Researcher: The binder covers a face of the bacterial cold shock protein CspA made of strands bearing exposed phenylalanines, bordered by charged loops and a short helix.

The target sequence is: MITGTVKFFNPDKGFGFIAPETGGADAFVHISAVERAGMQTLDKDQRVSYELETDRRGKTSAINLQAA

The starting binder, a nanobody, is: QWQLVESGGGLVQAGGSLRLSCTASGRISSILIMGWYRQTAGNEREWVAYITDEGYTNYADSVKGRFTISRDNAKNTVYLQMNSLKPEDTAVYYCAAERLKDRYSYPSDDNVSWGQGTPVTVSS

Modelled complex:
Amino acid sequence: MITGTVKFFNPDKGFGFIAPETGGADAFVHISAVERAGMQTLDKDQRVSYELETDRRGKTSAINLQAA
Amino acid sequence: QWQLVESGGGLVQAGGSLRLSCTASGRISSILIMGWYRQTAGNEREWVAYITDEGYTNYADSVKGRFTISRDNAKNTVYLQMNSLKPEDTAVYYCAAERLKDRYSYPSDDNVSWGQGTPVTVSS
């Protein structure tokens, strides 16, 4: 599990980005992962834990979100 | 339906610069995220940079500080300015556009369109 801080999340567009606490590239997060975690949205500066999933084209996304 | 066309690749010496362009032809009003990937022979495609429709940018650590992604929505074009190029930047660079039609569309390979790629060679 990685811990990070939500940079922004736009629920109308259905995505946002999470900045990892250890630095490095921000993680893309889709609203489907937020809803799977039992949340309706994420707030700017909200602290979350998550895992990274990399698809076959190399895109990395946040999955398995939890409140940190 | 729409297509992505990359240009601007070529041969450059280490320390040099190149500017890649990716122009979308056709309707792109639903494109929310455009980006660049690169691939060397025998390796997996590697993410380089993203830019959103609102101008948010994100970079792979290996290129941060050297590459700049930008977007001109009036021209349907995304640019990648590559400075301080290194031999390890040698790859075929692919433009990609991710379309999230609405908030309920799950991100998948089916939502991504790819260009045919533009080769970049950085010699020492």

How do they meet?

Modeller: The binder's CDR1 and CDR2 lie over target Phe8, Phe15, Phe17 and Phe28, while CDR3 reaches target His30 and the stretch from Asp55 to Lys59. Numbering is sequential along each chain and follows no antibody scheme. All structures and changes in binding here are predicted, not measured.

Researcher: What comes of mutating binder tyrosine 104 to aspartate and aspartate 109 to tyrosine, both in CDR3?

Modeller: The modelled interface improves, and this variant becomes the parent for further mutations. Asp109 forms salt bridges with target Arg56 and Arg57 but sits near the like charge of Asp55. Tyr109 instead hydrogen-bonds to target Asp55 and rests against it and Arg57. Position 104 only grazes the target, at His30 before and Arg36 after. The binder also shifts, and neither mutation can take sole credit.

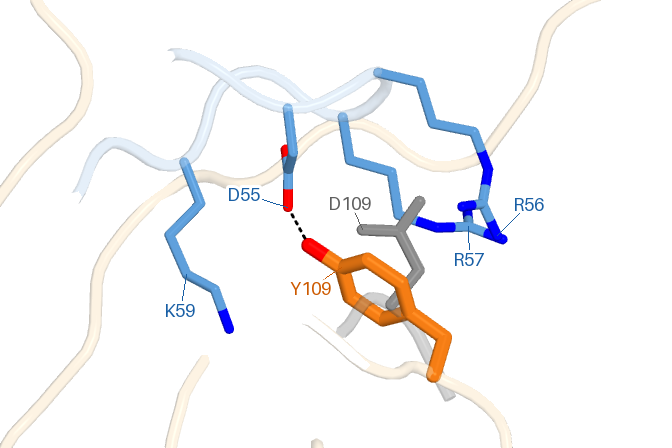
Aspartate 109 to tyrosine, with the old side chain gray, the new one orange, and target Asp55, Arg56, Arg57 and Lys59 blue. Here and below, any dashes link polar atoms that lie close in one sampled model; the text follows the consensus of the predictions, so the two can differ.

Researcher: And serine 108 to glycine, in the same loop?

Modeller: Predicted affinity is lower, so the parent stays. Neither residue holds a steady contact with the target. Glycine may loosen the loop, which would fit changes elsewhere, including the loss of binder Arg45's backbone hydrogen bond to target Arg57.

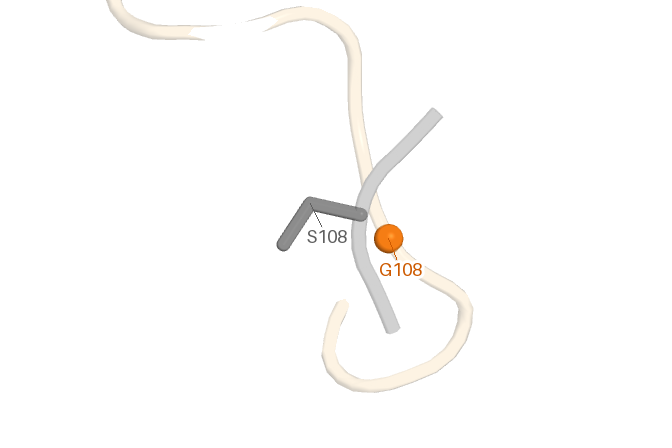
Serine 108 to glycine, with no target residue near enough to draw.

Researcher: What about aspartate 53 to threonine, in CDR2?

Modeller: The modelled interface deteriorates sharply. Asp53 lies against target Lys13 and forms a salt bridge with it, which neutral threonine cannot do. The variant has no reliable placement on the target, so blaming the lost charge is an inference.

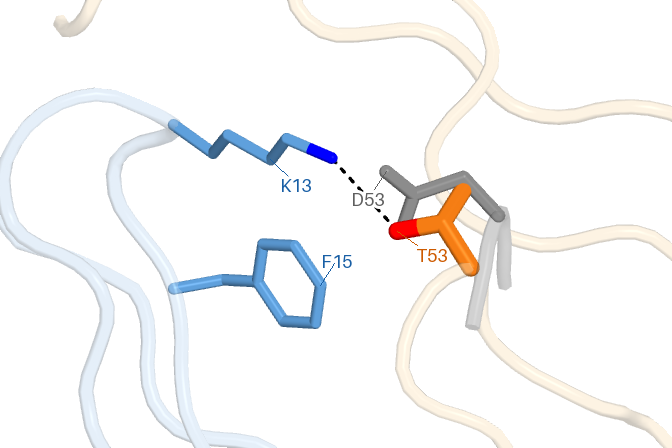
Aspartate 53 to threonine, beside target Lys13 and Phe15.

Researcher: How does glutamate 98 to aspartate, in CDR3, fare?

Modeller: It is predicted to destabilize the complex. Both acids pair with target Lys59, but the binder moves, and its framework residues Tyr37 and Glu44 lose contacts with target Arg56, Arg57 and Lys59. Perhaps the shorter side chain keeps its salt bridge only by pulling the binder out of position.

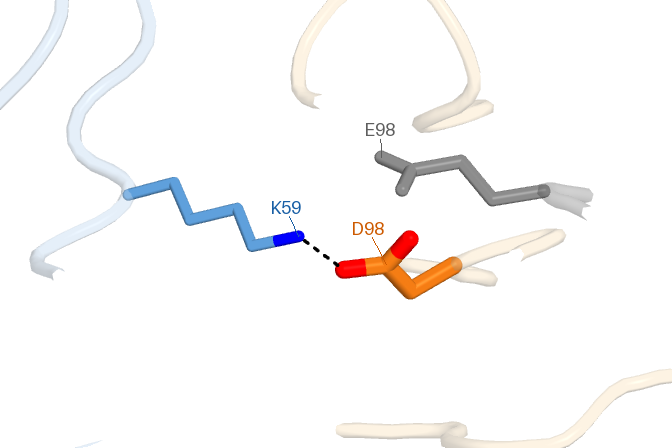
Glutamate 98 to aspartate, with target Lys59.

Researcher: Suppose CDR3 takes tyrosine 106 to phenylalanine together with tyrosine 109 to aspartate.

Modeller: Predicted affinity is lower. Tyr106 sits against target Phe28 and His30, whereas Phe106 only brushes Ser32, Arg36 and Glu53. Asp109 regains a salt bridge with target Arg57, but again faces the negative Asp55. The binder shifts too, and this variant cannot separate the mutations' effects.

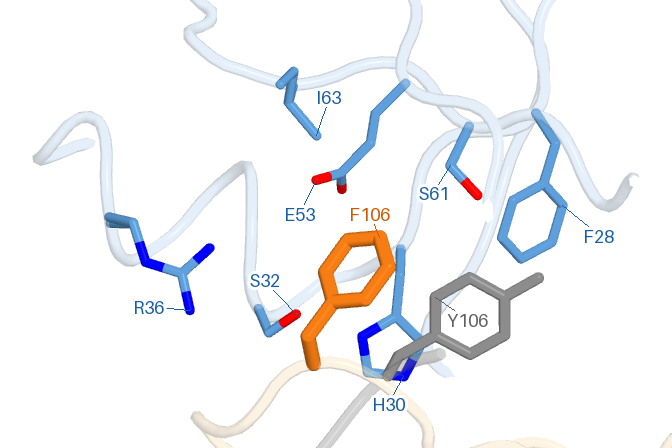
Tyrosine 106 to phenylalanine, among target Phe28, His30, Ser32, Arg36 and Glu53.

Researcher: And binder tyrosine 106 to serine alone?

Modeller: The modelled interface deteriorates. Serine gives up the packing against target Phe28 and His30 for a glancing contact with Arg36. It is probably too small to cover those rings.

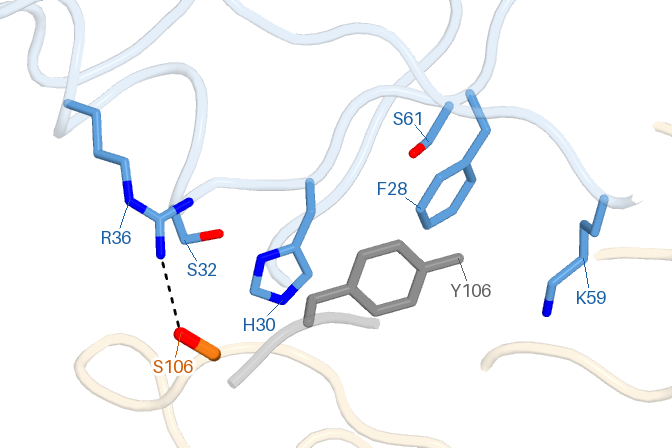
Tyrosine 106 to serine, near target Phe28, His30 and Arg36.

Researcher: What about aspartate 53 to tryptophan in CDR2, with arginine 103 to asparagine in CDR3?

Modeller: Predicted affinity is far lower, and no dependable bound arrangement emerges. In the parent, Asp53 pairs with target Lys13, while Arg103 pairs with target Glu35 and leans on Ile31. Both charges disappear and a bulky ring arrives, any of which could contribute.

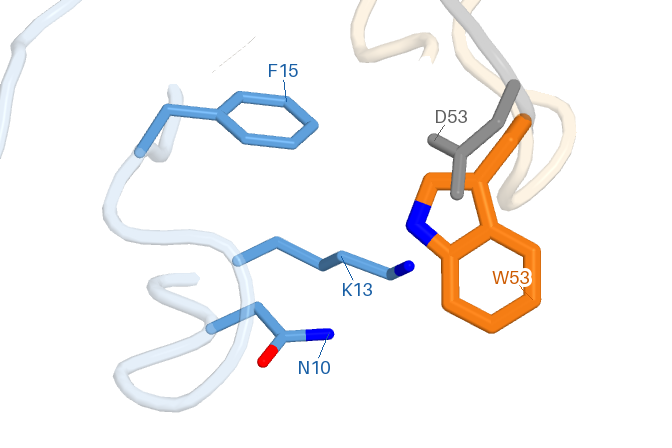
Aspartate 53 to tryptophan, with target Asn10, Lys13 and Phe15.

Researcher: What does binder tyrosine 106 to tryptophan do?

Modeller: Predicted affinity is about the same, and the parent keeps tyrosine. Tryptophan preserves the packing against target Phe28 and His30 and extends to Lys59 and Ser61. A large aromatic with a polar group seems to suit this site, though the added contacts bring no clear gain.

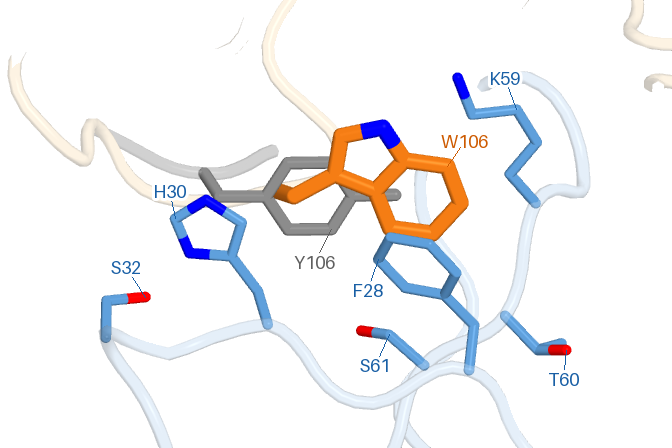
Tyrosine 106 to tryptophan, with target Phe28, His30, Lys59 and Ser61.

Researcher: And isoleucine 33 to tyrosine, in CDR1?

Modeller: That is predicted to destabilize the complex severely. Ile33 nestles against target Phe28, a good match for a compact hydrophobic side chain. Tyrosine may be too long for the space, but there is no trustworthy pose to confirm a clash.

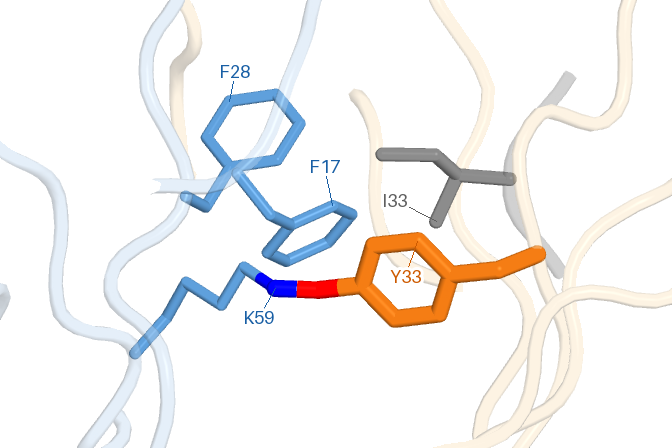
Isoleucine 33 to tyrosine, near target Phe17, Phe28 and Lys59.

Researcher: How about leucine 100 to lysine, in CDR3?

Modeller: The modelled interface deteriorates greatly, leaving the binder's position uncertain. Leu100 covers target Phe15. Lysine would put a charge against that nonpolar ring, near target Lys13, and burying it there is probably costly.

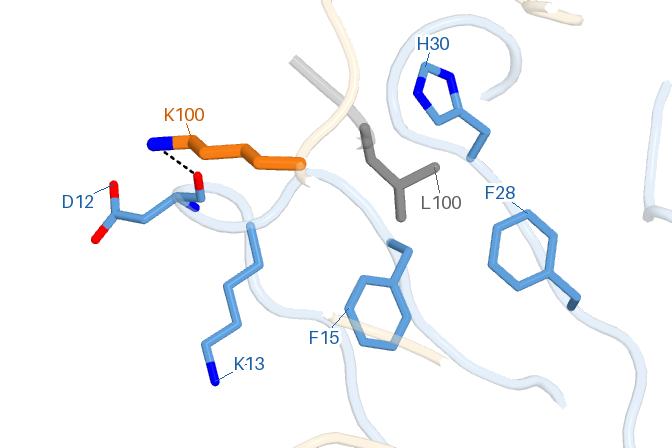
Leucine 100 to lysine, with target Lys13, Phe15, Phe28 and His30.

Researcher: What follows from tyrosine 106 to phenylalanine with aspartate 110 to glutamate, both in CDR3?

Modeller: Predicted affinity is lower. Phe106 again leaves target Phe28 and His30, this time settling against Arg36, and neither acid at 110 engages the target consistently. The tyrosine hydroxyl may help position the ring, but no variant tests its removal alone.

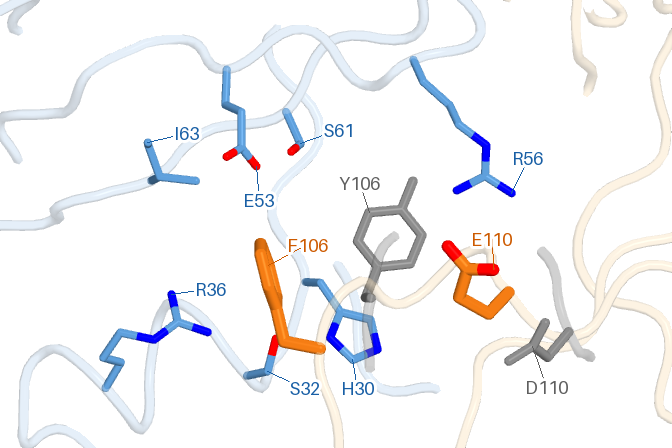
Tyrosine 106 to phenylalanine and aspartate 110 to glutamate, with target His30, Ser32, Arg36 and Arg56.

Researcher: And binder tyrosine 106 to arginine?

Modeller: This mutation is predicted to destabilize the complex. Contact with target Phe28 and His30 gives way to a positive charge near target Arg36, and the binder shifts. Repulsion plausibly adds to the cost of the lost packing.

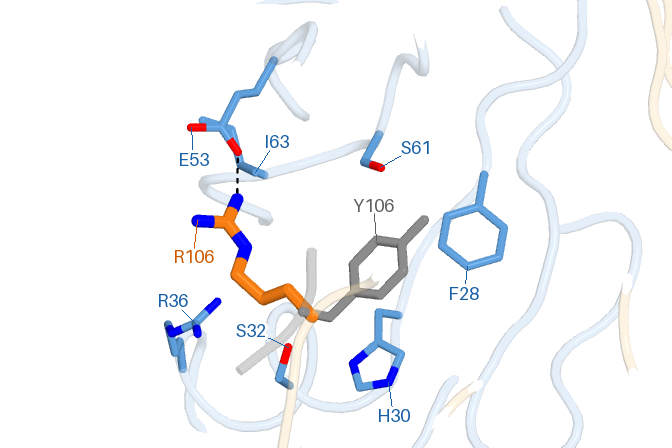
Tyrosine 106 to arginine, near target Phe28, His30 and Arg36.

Researcher: What happens with binder tyrosine 109 to glutamate?

Modeller: The modelled interface deteriorates. Glu109 makes a salt bridge with target Arg56, but tyrosine's hydrogen bond to target Asp55 and its packing against Asp55 and Arg57 are gone. Binder Glu44 also loses its own bridge to Arg56, so in this parent the new ion pair may merely replace an old one.

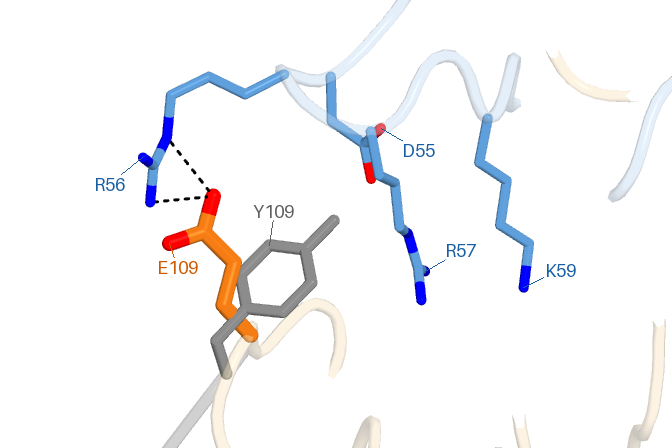
Tyrosine 109 to glutamate, with target Asp55, Arg56, Arg57 and Lys59.

Researcher: And aspartate 102 to glutamate with tyrosine 109 to threonine, in CDR3?

Modeller: Predicted affinity is lower. Position 102 loses its faint contact with target His30. Thr109 only skims target Arg57 and lacks tyrosine's hold on Asp55, while binder Tyr37 and Glu44 lose contacts nearby. The contacts point toward position 109, but the mutations are not separated.

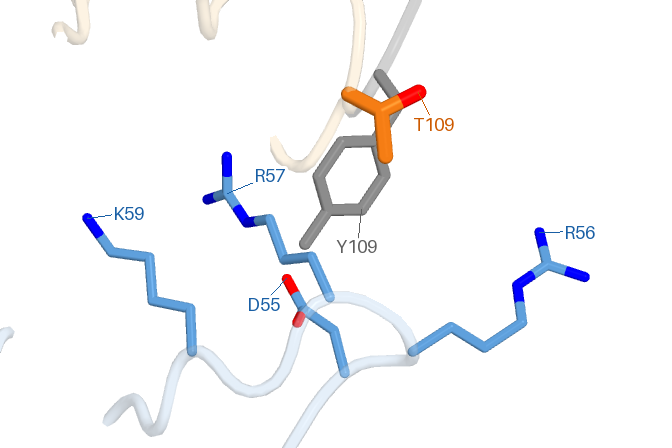
Tyrosine 109 to threonine, with target Asp55, Arg56, Arg57 and Lys59.

Researcher: What about proline 107 to phenylalanine, in CDR3?

Modeller: It is predicted to stabilize the complex, and this variant becomes the parent. Proline rests only on target Asp55, whereas phenylalanine spreads across Glu53, Asp55, Lys59, Thr60 and Ser61. Such polar residues still offer carbon surfaces for a ring to cover. That broader fit appears to outweigh a cost at binder Arg103, which loses target Ile31 and Glu35 and approaches the like-charged Lys59.

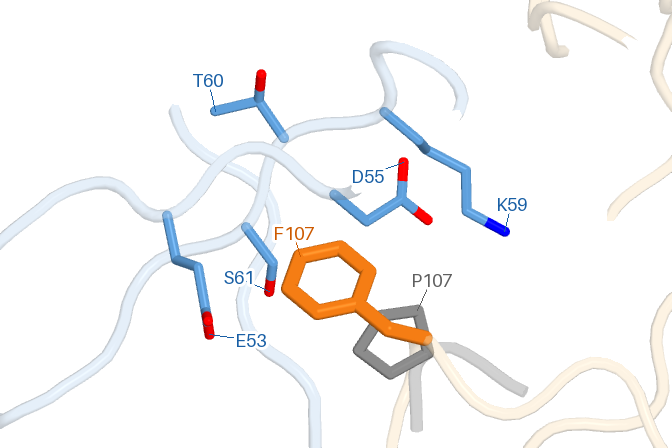
Proline 107 to phenylalanine, with target Glu53, Asp55, Lys59, Thr60 and Ser61.

Researcher: How does glutamate 54 to tyrosine in CDR2 fare, alongside serine 105 to glutamine in CDR3?

Modeller: Predicted affinity is far lower, with no convincing docked structure. Glu54 forms a salt bridge with target Lys13, while Ser105 lightly contacts target His30, Ser32 and Arg36. Losing an acid beside Lys13 echoes the mutations at binder position 53, though the glutamine may also matter.

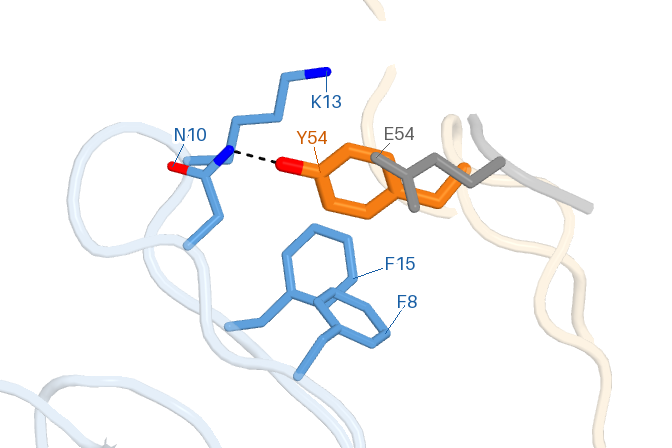
Glutamate 54 to tyrosine, near target Phe8, Asn10, Lys13 and Phe15.

Researcher: And binder tyrosine 109 to aspartate, on this parent?

Modeller: The modelled interface improves greatly, and the mutation is kept. Here Tyr109 hydrogen-bonds to target Asp55 and Lys59 and lies against Arg57 and Lys59. Asp109 trades those contacts for a salt bridge with Arg57, without its earlier close approach to Asp55. Elsewhere, binder Ile33 gains target Phe15 and binder Tyr37 settles on target Gly58 and Lys59, although binder Glu44 loses its salt bridges. The earlier acids at 109 all accompany binder Pro107, so Phe107 may seat the loop where an acid fits better.

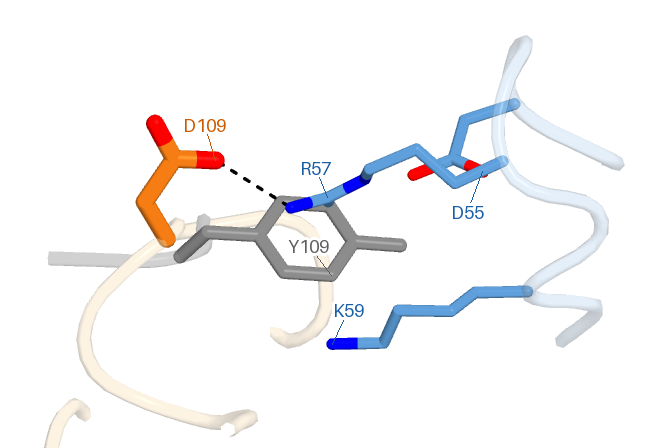
Tyrosine 109 to aspartate, with target Asp55, Arg57 and Lys59.

Researcher: Which design is best overall?

Modeller: That last variant, whose predicted affinity is far higher than the starting binder's and whose interface is modelled with confidence. It carries tyrosine 104 to aspartate and proline 107 to phenylalanine, with position 109 back at its original aspartate. Asp104 makes a backbone hydrogen bond to target Arg36, but its contribution is never isolated.

The final sequence is: QWQLVESGGGLVQAGGSLRLSCTASGRISSILIMGWYRQTAGNEREWVAYITDEGYTNYADSVKGRFTISRDNAKNTVYLQMNSLKPEDTAVYYCAAERLKDRDSYFSDDNVSWGQGTPVTVSS

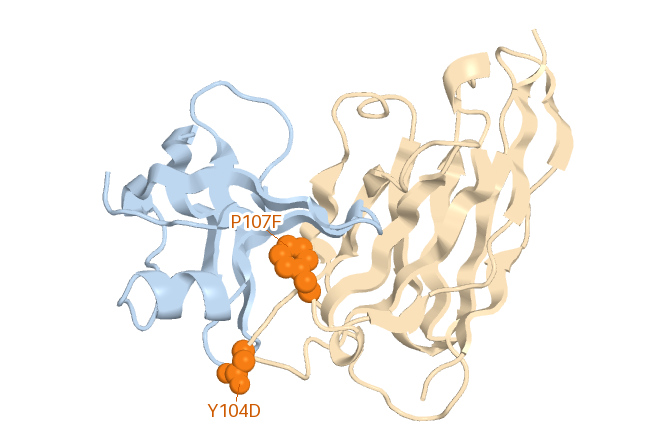
The final complex, with the target pale blue, the binder pale orange, and side chains that differ from the start as orange spheres.

Researcher: So what does this target want from a binder?

Modeller: The predictions favor aliphatic side chains at binder positions 33 and 100, over target Phe15 and Phe28, and acids at 53 and 54, facing target Lys13. In CDR3 they favor tyrosine or tryptophan at 106, against target Phe28 and His30, and phenylalanine at 107, across target Glu53, Asp55 and Lys59. Binder position 109 depends on its surroundings: tyrosine is preferred alongside Pro107, but with Phe107 an aspartate paired with target Arg57 does much better.

They argue against removing the CDR2 acids, putting a bulky ring at 33 or a charge at 100, using a small or positive side chain at 106, shortening Glu98, or placing glycine at 108. They also suggest that a residue set aside in one parent deserves another look once a nearby position changes.